# Nanobody design against an AraC-like DNA-binding protein

The target is an AraC-like DNA-binding protein from Sphingomonadaceae.

Target sequence: MIPSSGARLAPWQVKIAQQGMAGQIRTGLRIGEVAARLELSETHFAKAFRNSVGVAPYRWFQNERVAHATRMLADAHLSLAEIAMECGYSDQSHFITAFSRTMGTTPGRWRRKRRSAPKS

Starting nanobody, numbered sequentially along the chain: QVQLVESGGGVVQTGDSLMLSCTVSGHTFSKSFMGWFRQTPRKQREFVAAITSRGKYSIYGNSVKGRFTVSRDNAKNMVYLRMNSLKPEDTAVYFCAVLAPFSESDDDDEQVAYWGQGTQVTVSS

Modelled complex:
Amino acid sequence: MIPSSGARLAPWQVKIAQQGMAGQIRTGLRIGEVAARLELSETHFAKAFRNSVGVAPYRWFQNERVAHATRMLADAHLSLAEIAMECGYSDQSHFITAFSRTMGTTPGRWRRKRRSAPKS
Amino acid sequence: QVQLVESGGGVVQTGDSLMLSCTVSGHTFSKSFMGWFRQTPRKQREFVAAITSRGKYSIYGNSVKGRFTVSRDNAKNMVYLRMNSLKPEDTAVYFCAVLAPFSESDDDDEQVAYWGQGTQVTVSS
Repeated sequence: MIPSSGARLAPWQVKIAQQGMAGQIRTGLRIGEVAARLELSETHFAKAFRNSVGVAPYRWFQNERVAHATRMLADAHLSLAEIAMECGYSDQSHFITAFSRTMGTTPGRWRRKRRSAPKS
Repeated sequence: QVQLVESGGGVVQTGDSLMLSCTVSGHTFSKSFMGWFRQTPRKQREFVAAITSRGKYSIYGNSVKGRFTVSRDNAKNMVYLRMNSLKPEDTAVYFCAVLAPFSESDDDDEQVAYWGQGTQVTVSS
């Protein structure tokens, strides 16, 4: 947990930043808008976020998109195309590629594994 | 100098609602982020809520989310904490705070520029 002696965010600032980035999942990350919520420059925000959270804002955002997709995959009524759209991916192919890089398996395989039909 | 005066504390019963107020005197209230913290004898000071300078965004501690609401009135230099569905574990001294824009350290006290003196809230079972 120990941040460097450089700039960092207080816990409440981290929460505001993460709320802001999570609100941009469908539309795409605009780091400047998140930084503006905290009245920080984009450069200062990015450094301080990384020092406090351990990853750069865009990396955190990409991981959050995938996490959101995993929650949506639990709903069998949502197609992969719909999930891709709701998570802000340009298309289903982009979603599958990004998800697979992060999770090590495809979204379809992930869904089947978690919702396995009983082998009765 | 910046002074913060909390009011509205008192003794209430489980399930009640209570609204705390904080009057902020001094420069630049409308440009400051504001927070609420609470302190019990057995725990370190706990973050309760924060609100951005224009009041557009607010954040809550996990133990109070869904029950407490922070708001502000910049024309009156006031910040509020509405506490619904109060529980005995909400018993604490509540502090209003002017929040620092960033911290150079991992000490939570350095993220607060000014503290109020606190108001006691006691929730009876």

All structures and binding outcomes here are computer predictions, not measurements.

## The CDR loops

Step 1 made the replacement F33L in CDR1. The starting design, the initial reference, had no reliable docking position, so F33 had no assignable contacts. The variant underperformed in silico. It too lacked a dependable pose, leaving the loss unexplained.

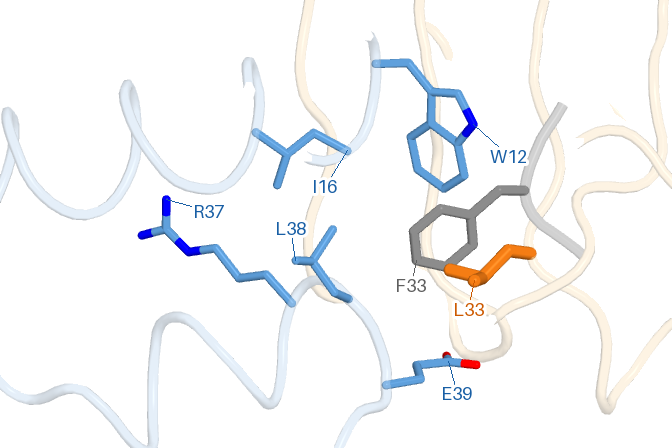
F33L near target W12, L38 and E39, with the old side chain gray, the new one orange and target residues blue. Throughout, dashed lines are the polar contacts of just the one model drawn; a bond that most other predictions lack is treated as absent in the text.

Step 2 applied F102L/E104D to two CDR3 residues with no known partners. Predicted binding was essentially unchanged, and these conservative replacements left the placement uncertain.

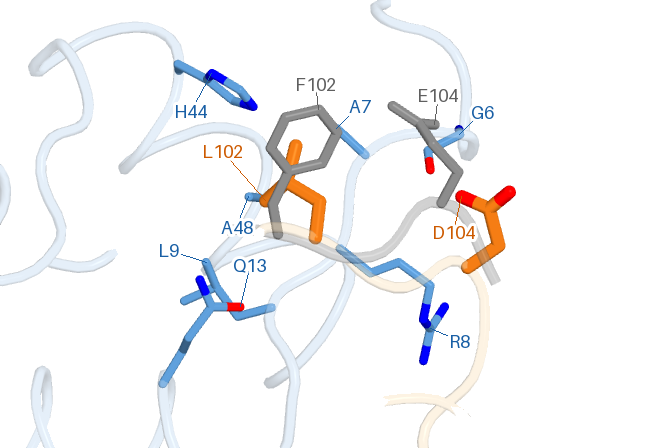
F102L/E104D with target A7, R8 and H44.

Step 3, S58G/L99G/S105D, changed CDR2 and CDR3 of the same unplaced reference. The combination was predicted to weaken binding. No credible complex emerged to show which replacement was responsible.

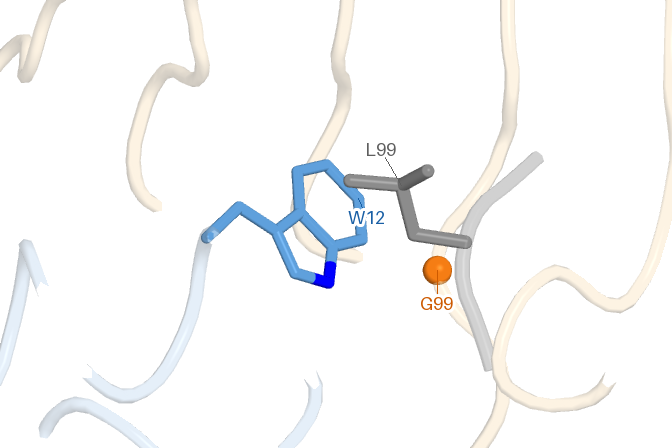
L99G beside target W12.

In step 4, S103W put a large ring at a CDR3 position with no established contacts. The design performed on a par with the reference in silico. W103 only grazed target A7 and R8, probably burying too little surface to matter.

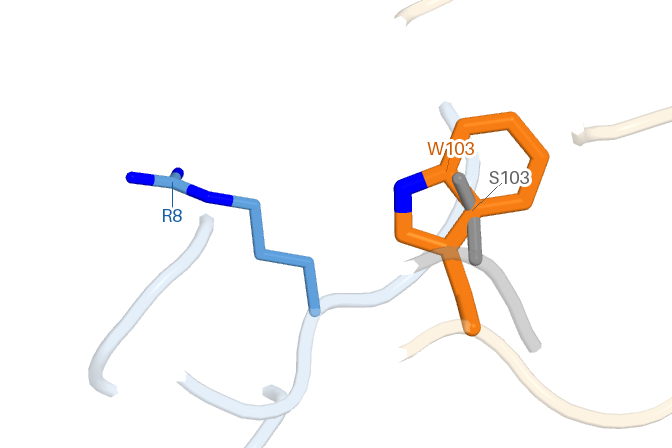
S103W beside target R8.

Step 5 combined S53G/Y57G/S105K across CDR2 and CDR3, where the old contacts were likewise unknown. It underperformed in silico, with no trustworthy pose to suggest why.

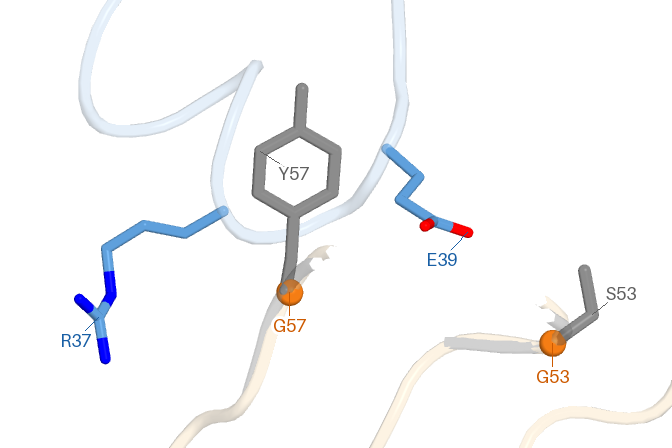
Y57G and S53G with target R37 and E39, the old binder laid onto the new pose.

Step 6, F33Y/A50F/D106A, replaced a residue in each CDR, none with a defined partner. Weaker binding was predicted. The binding mode remained unresolved, so neither the added bulk nor the lost charge could be blamed.

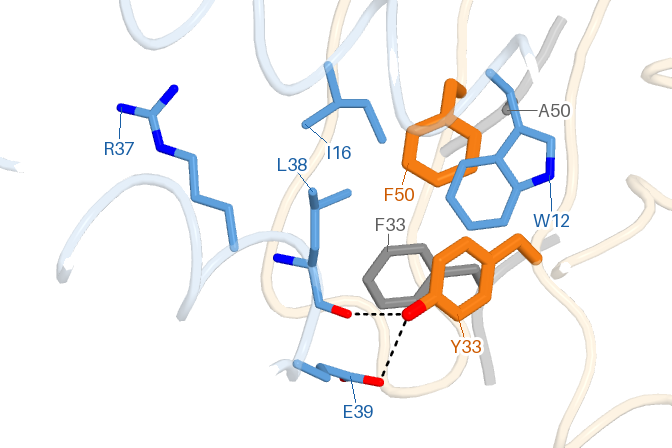
F33Y/A50F with target W12, I16 and L38.

## CDR3 and target residues 7–10

Step 7 made F102Y/S105N/D107N in the still unplaced CDR3. Predicted binding held level. Y102 rested against target A7 and H44, while neither asparagine found a lasting partner, so the new amides apparently added little.

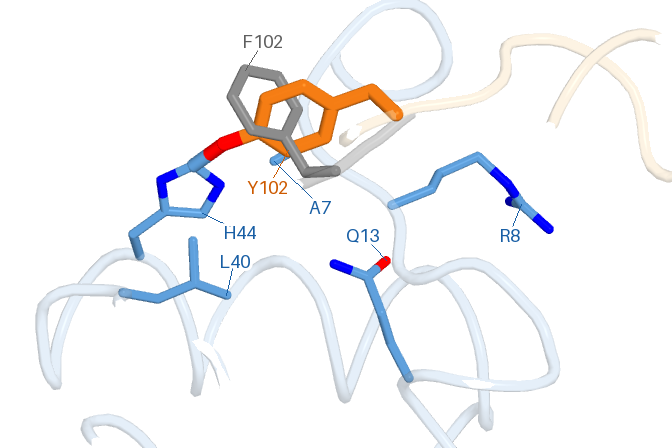
F102Y with target A7, R8 and H44.

Step 8 introduced S103G/E104S/Q111F, again at CDR3 positions without assignable contacts. This design outperformed the reference in silico and replaced it. F111 lay against target R8, L9 and A10, while G103 and S104 brushed R8. A phenyl ring suits these nonpolar surfaces, including the arginine's aliphatic stem, and may have anchored the loop, although its contribution was not isolated.

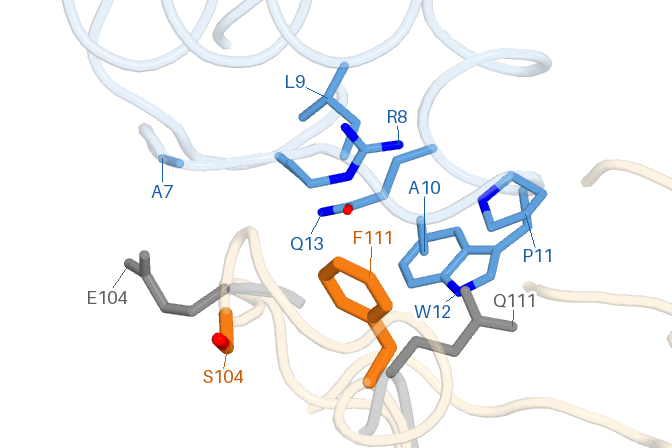
Q111F and E104S with target R8, L9 and A10.

## The surface around target W12 and E39

Step 9 tested F33H alone. In the new reference, F33 sat against target W12, L38 and E39. The replacement was predicted to strengthen binding and was carried forward. H33 kept those contacts and added a hydrogen bond to the backbone of target L38, while binder F102 settled against target H44. Histidine probably suited the site because its compact ring can both pack and donate a hydrogen bond.

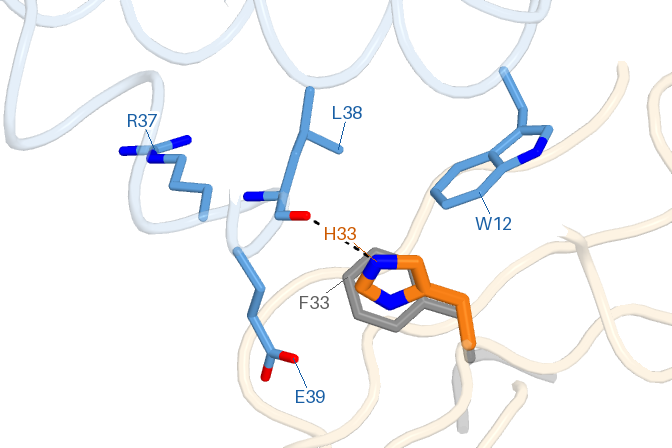
F33H with target W12, L38 and E39.

Step 10 was H33V/I59V/S105N. H33 held the contacts just described, I59 in CDR2 packed against target W12, K15 and I16, and S105 had no stable partner. The result roughly matched the reference in silico and was not kept.

V33 retained only target W12, V59 shifted to K15, I16 and Q19, and the N105 backbone bonded to R8. Binder F47 gained packing on target K15, and the backbones of binder S58 and D108 bonded to target Q19 and R8, respectively. Binder A50 left target W12, and binder R54 lost its salt bridge to target E39. These gains and losses plausibly cancelled.

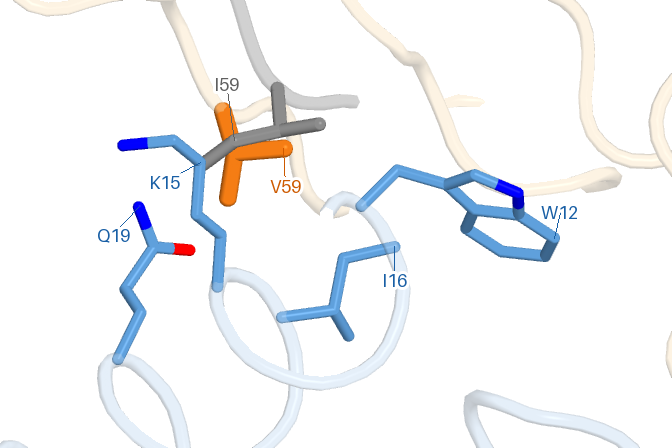
I59V with target W12, K15, I16 and Q19.

Step 11 paired S53G/E110D. S53 in CDR2 had hydrogen-bonded to target E39, and E110 in CDR3 had skimmed target A10 and P11. The pair outperformed the reference in silico and took its place.

G53 and binder R54 now bonded to target E39 through their backbones, although the R54 salt bridge disappeared. D110 remained peripheral, also brushing target W12. Binder F102 gained packing on target A7, while H33 stopped packing on target L38. Glycine may have let the CDR2 backbone cradle the carboxylate, but S53G had also been part of the losing step 5 and was never tested alone.

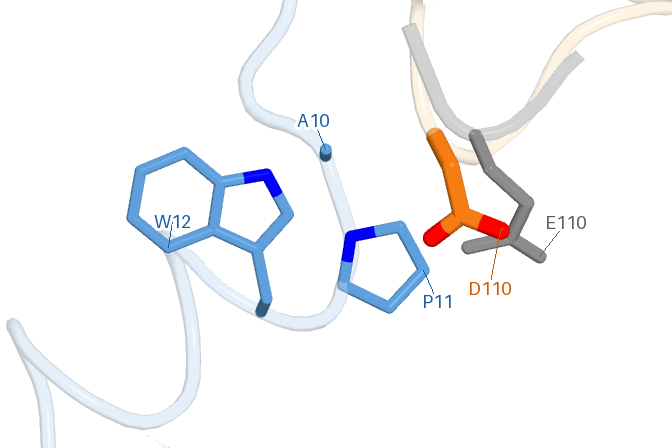
E110D with target A10, P11 and W12.

## The CDR2 and CDR3 contact surfaces

Step 12 placed aromatic residues in CDR3 with G103W/S105W/D110F. In the reference, the backbones of G103 and S105 hydrogen-bonded to target R8, and D110 lightly touched target A10, P11 and W12. The set was predicted to weaken binding severely, and the complex no longer had a reliable pose. The rings may have crowded a loop that approached through its main chain. Tryptophan at 103 had been neutral in step 4, but in a design with no settled fit to disrupt.

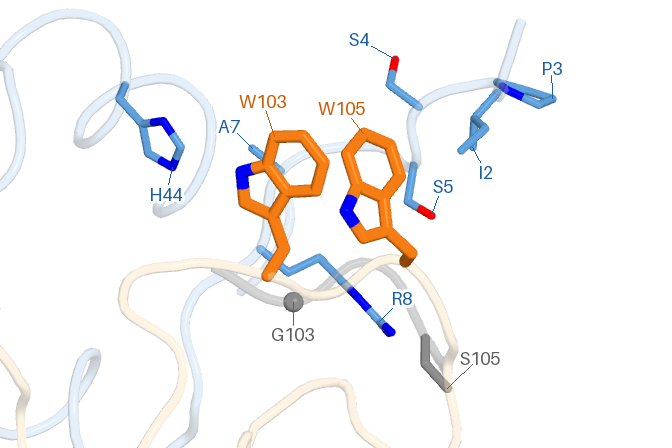
G103W/S105W with target S5, A7 and R8.

Step 13 made R54L in CDR2, where the arginine packed on target E39 and bonded to it through the backbone. Predicted binding scarcely moved, and the reference stayed. L54 preserved both interactions, suggesting that the positive charge was dispensable.

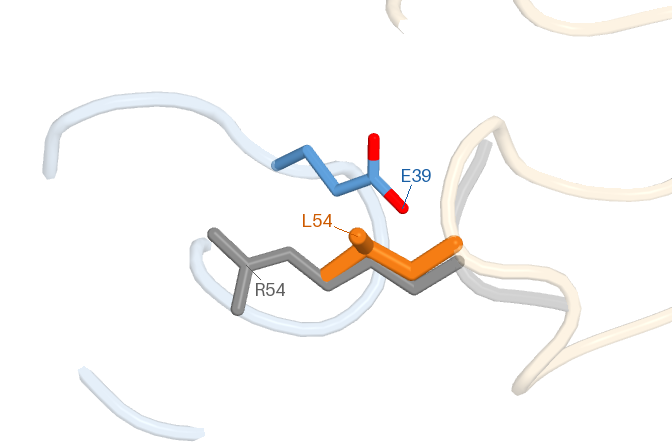
R54L beside target E39.

Step 14 combined Y57G/L99K/G103F. Y57 had leaned on target R37, L99 had packed on target W12, and G103 had shared a backbone-to-backbone hydrogen bond with target R8. The variant underperformed by a wide margin in silico, and its placement became uncertain. Removing a packing ring, putting a charge against the tryptophan and crowding CDR3 were all plausible causes that this step could not separate.

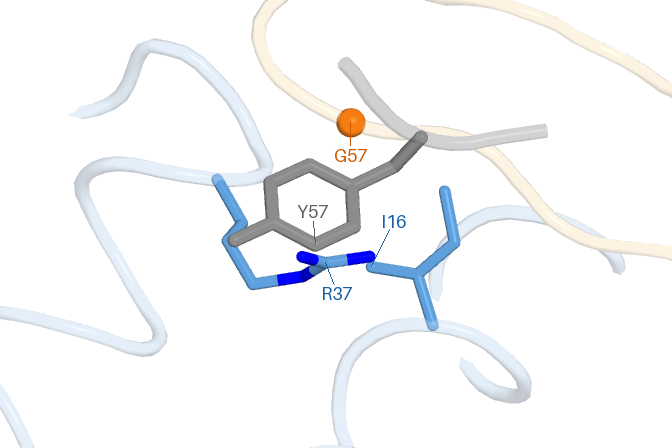
Y57G with target I16 and R37.

Step 15 trimmed CDR3 with F102G/S105G/D107S. F102 had packed on target A7, L40, H44 and A48, the S105 backbone had bonded to target R8, and D107 had no persistent contact. Stronger binding was predicted, and this design became the reference.

G102 merely brushed target R8 and Q13, G105 kept the backbone bond, and S107 grazed target P11. Elsewhere, binder D106 formed a salt bridge with target R8, binder D108 packed on target P11, and binder T52 met target W12. A more flexible loop may have settled into these contacts, outweighing the lost phenylalanine packing.

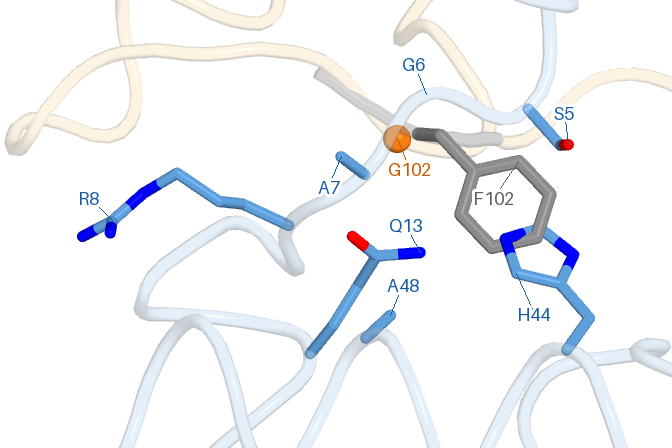
F102G with target A7, R8, Q13 and H44.

Step 16 applied L99V/G102S/G103N. L99 packed on target W12, G102 lightly touched target R8 and Q13, and G103 bonded to the backbone of target R8. The variant was level with the reference in silico and was not adopted. V99 still met W12, S102 took over the backbone bond with R8, and N103 packed on target A7 and bonded to its backbone. Binder P101 lost its backbone bond to target Q13. Modest side chains apparently fitted here, exchanging contacts without net gain.

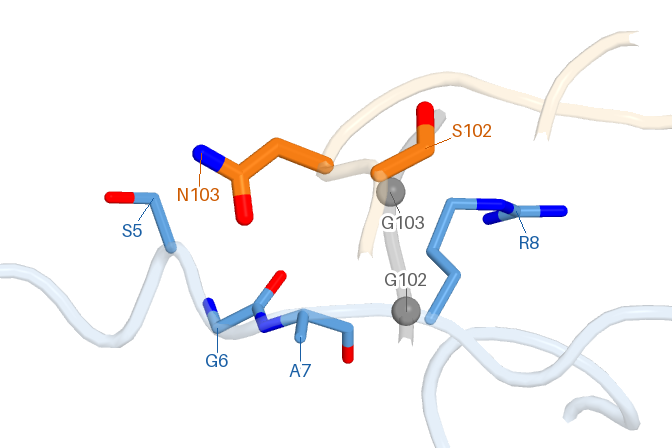
G103N and G102S with target A7 and R8, the old binder laid onto the new pose.

## The assembled interface

The best design came from step 15 and carried F33H/S53G/F102G/S103G/E104S/S105G/D107S/E110D/Q111F. It far outperformed the starting nanobody in silico and had a confidently predicted interface.

Final sequence: QVQLVESGGGVVQTGDSLMLSCTVSGHTFSKSHMGWFRQTPRKQREFVAAITGRGKYSIYGNSVKGRFTVSRDNAKNMVYLRMNSLKPEDTAVYFCAVLAPGGSGDSDDDFVAYWGQGTQVTVSS

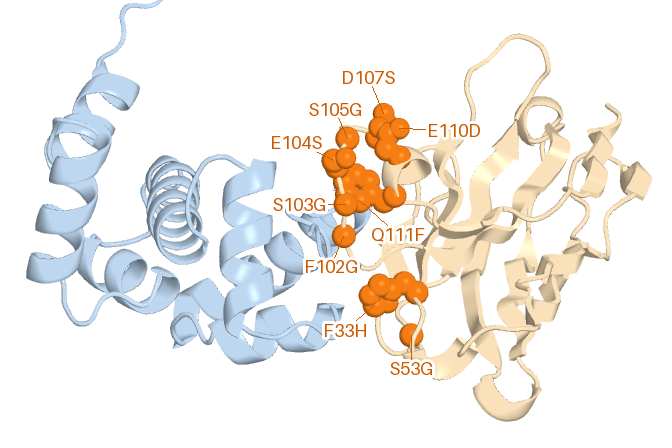
The final complex, with the target pale blue, the binder pale orange and side chains that differ from the start as orange spheres.

The predictions favor a binder that encloses target W12 in largely uncharged side chains, here H33, F47, A50, T52, I59 and L99, with D108 also packing there and bonding to its backbone. Binder I59 extends this patch to target K15 and I16, and Y57 covers target R37. Histidine at binder position 33, which also bonds to the backbone of target L38, was the only replacement shown to improve predicted binding on its own. Target E39 is served by the backbone of binder positions 53 and 54, with no apparent need for a positive charge.

Along target residues 8–13, the predictions favor an aromatic residue at binder position 111, an aspartate at 106 to pair with R8, and small residues at 102, 103 and 105. In that arrangement, the CDR3 backbone bonds to target R8 and Q13. They argue against large rings at 103 and 105 in the docked loop, glycine at 57, and glycine or lysine at 99, although these warnings all rest on combined replacements.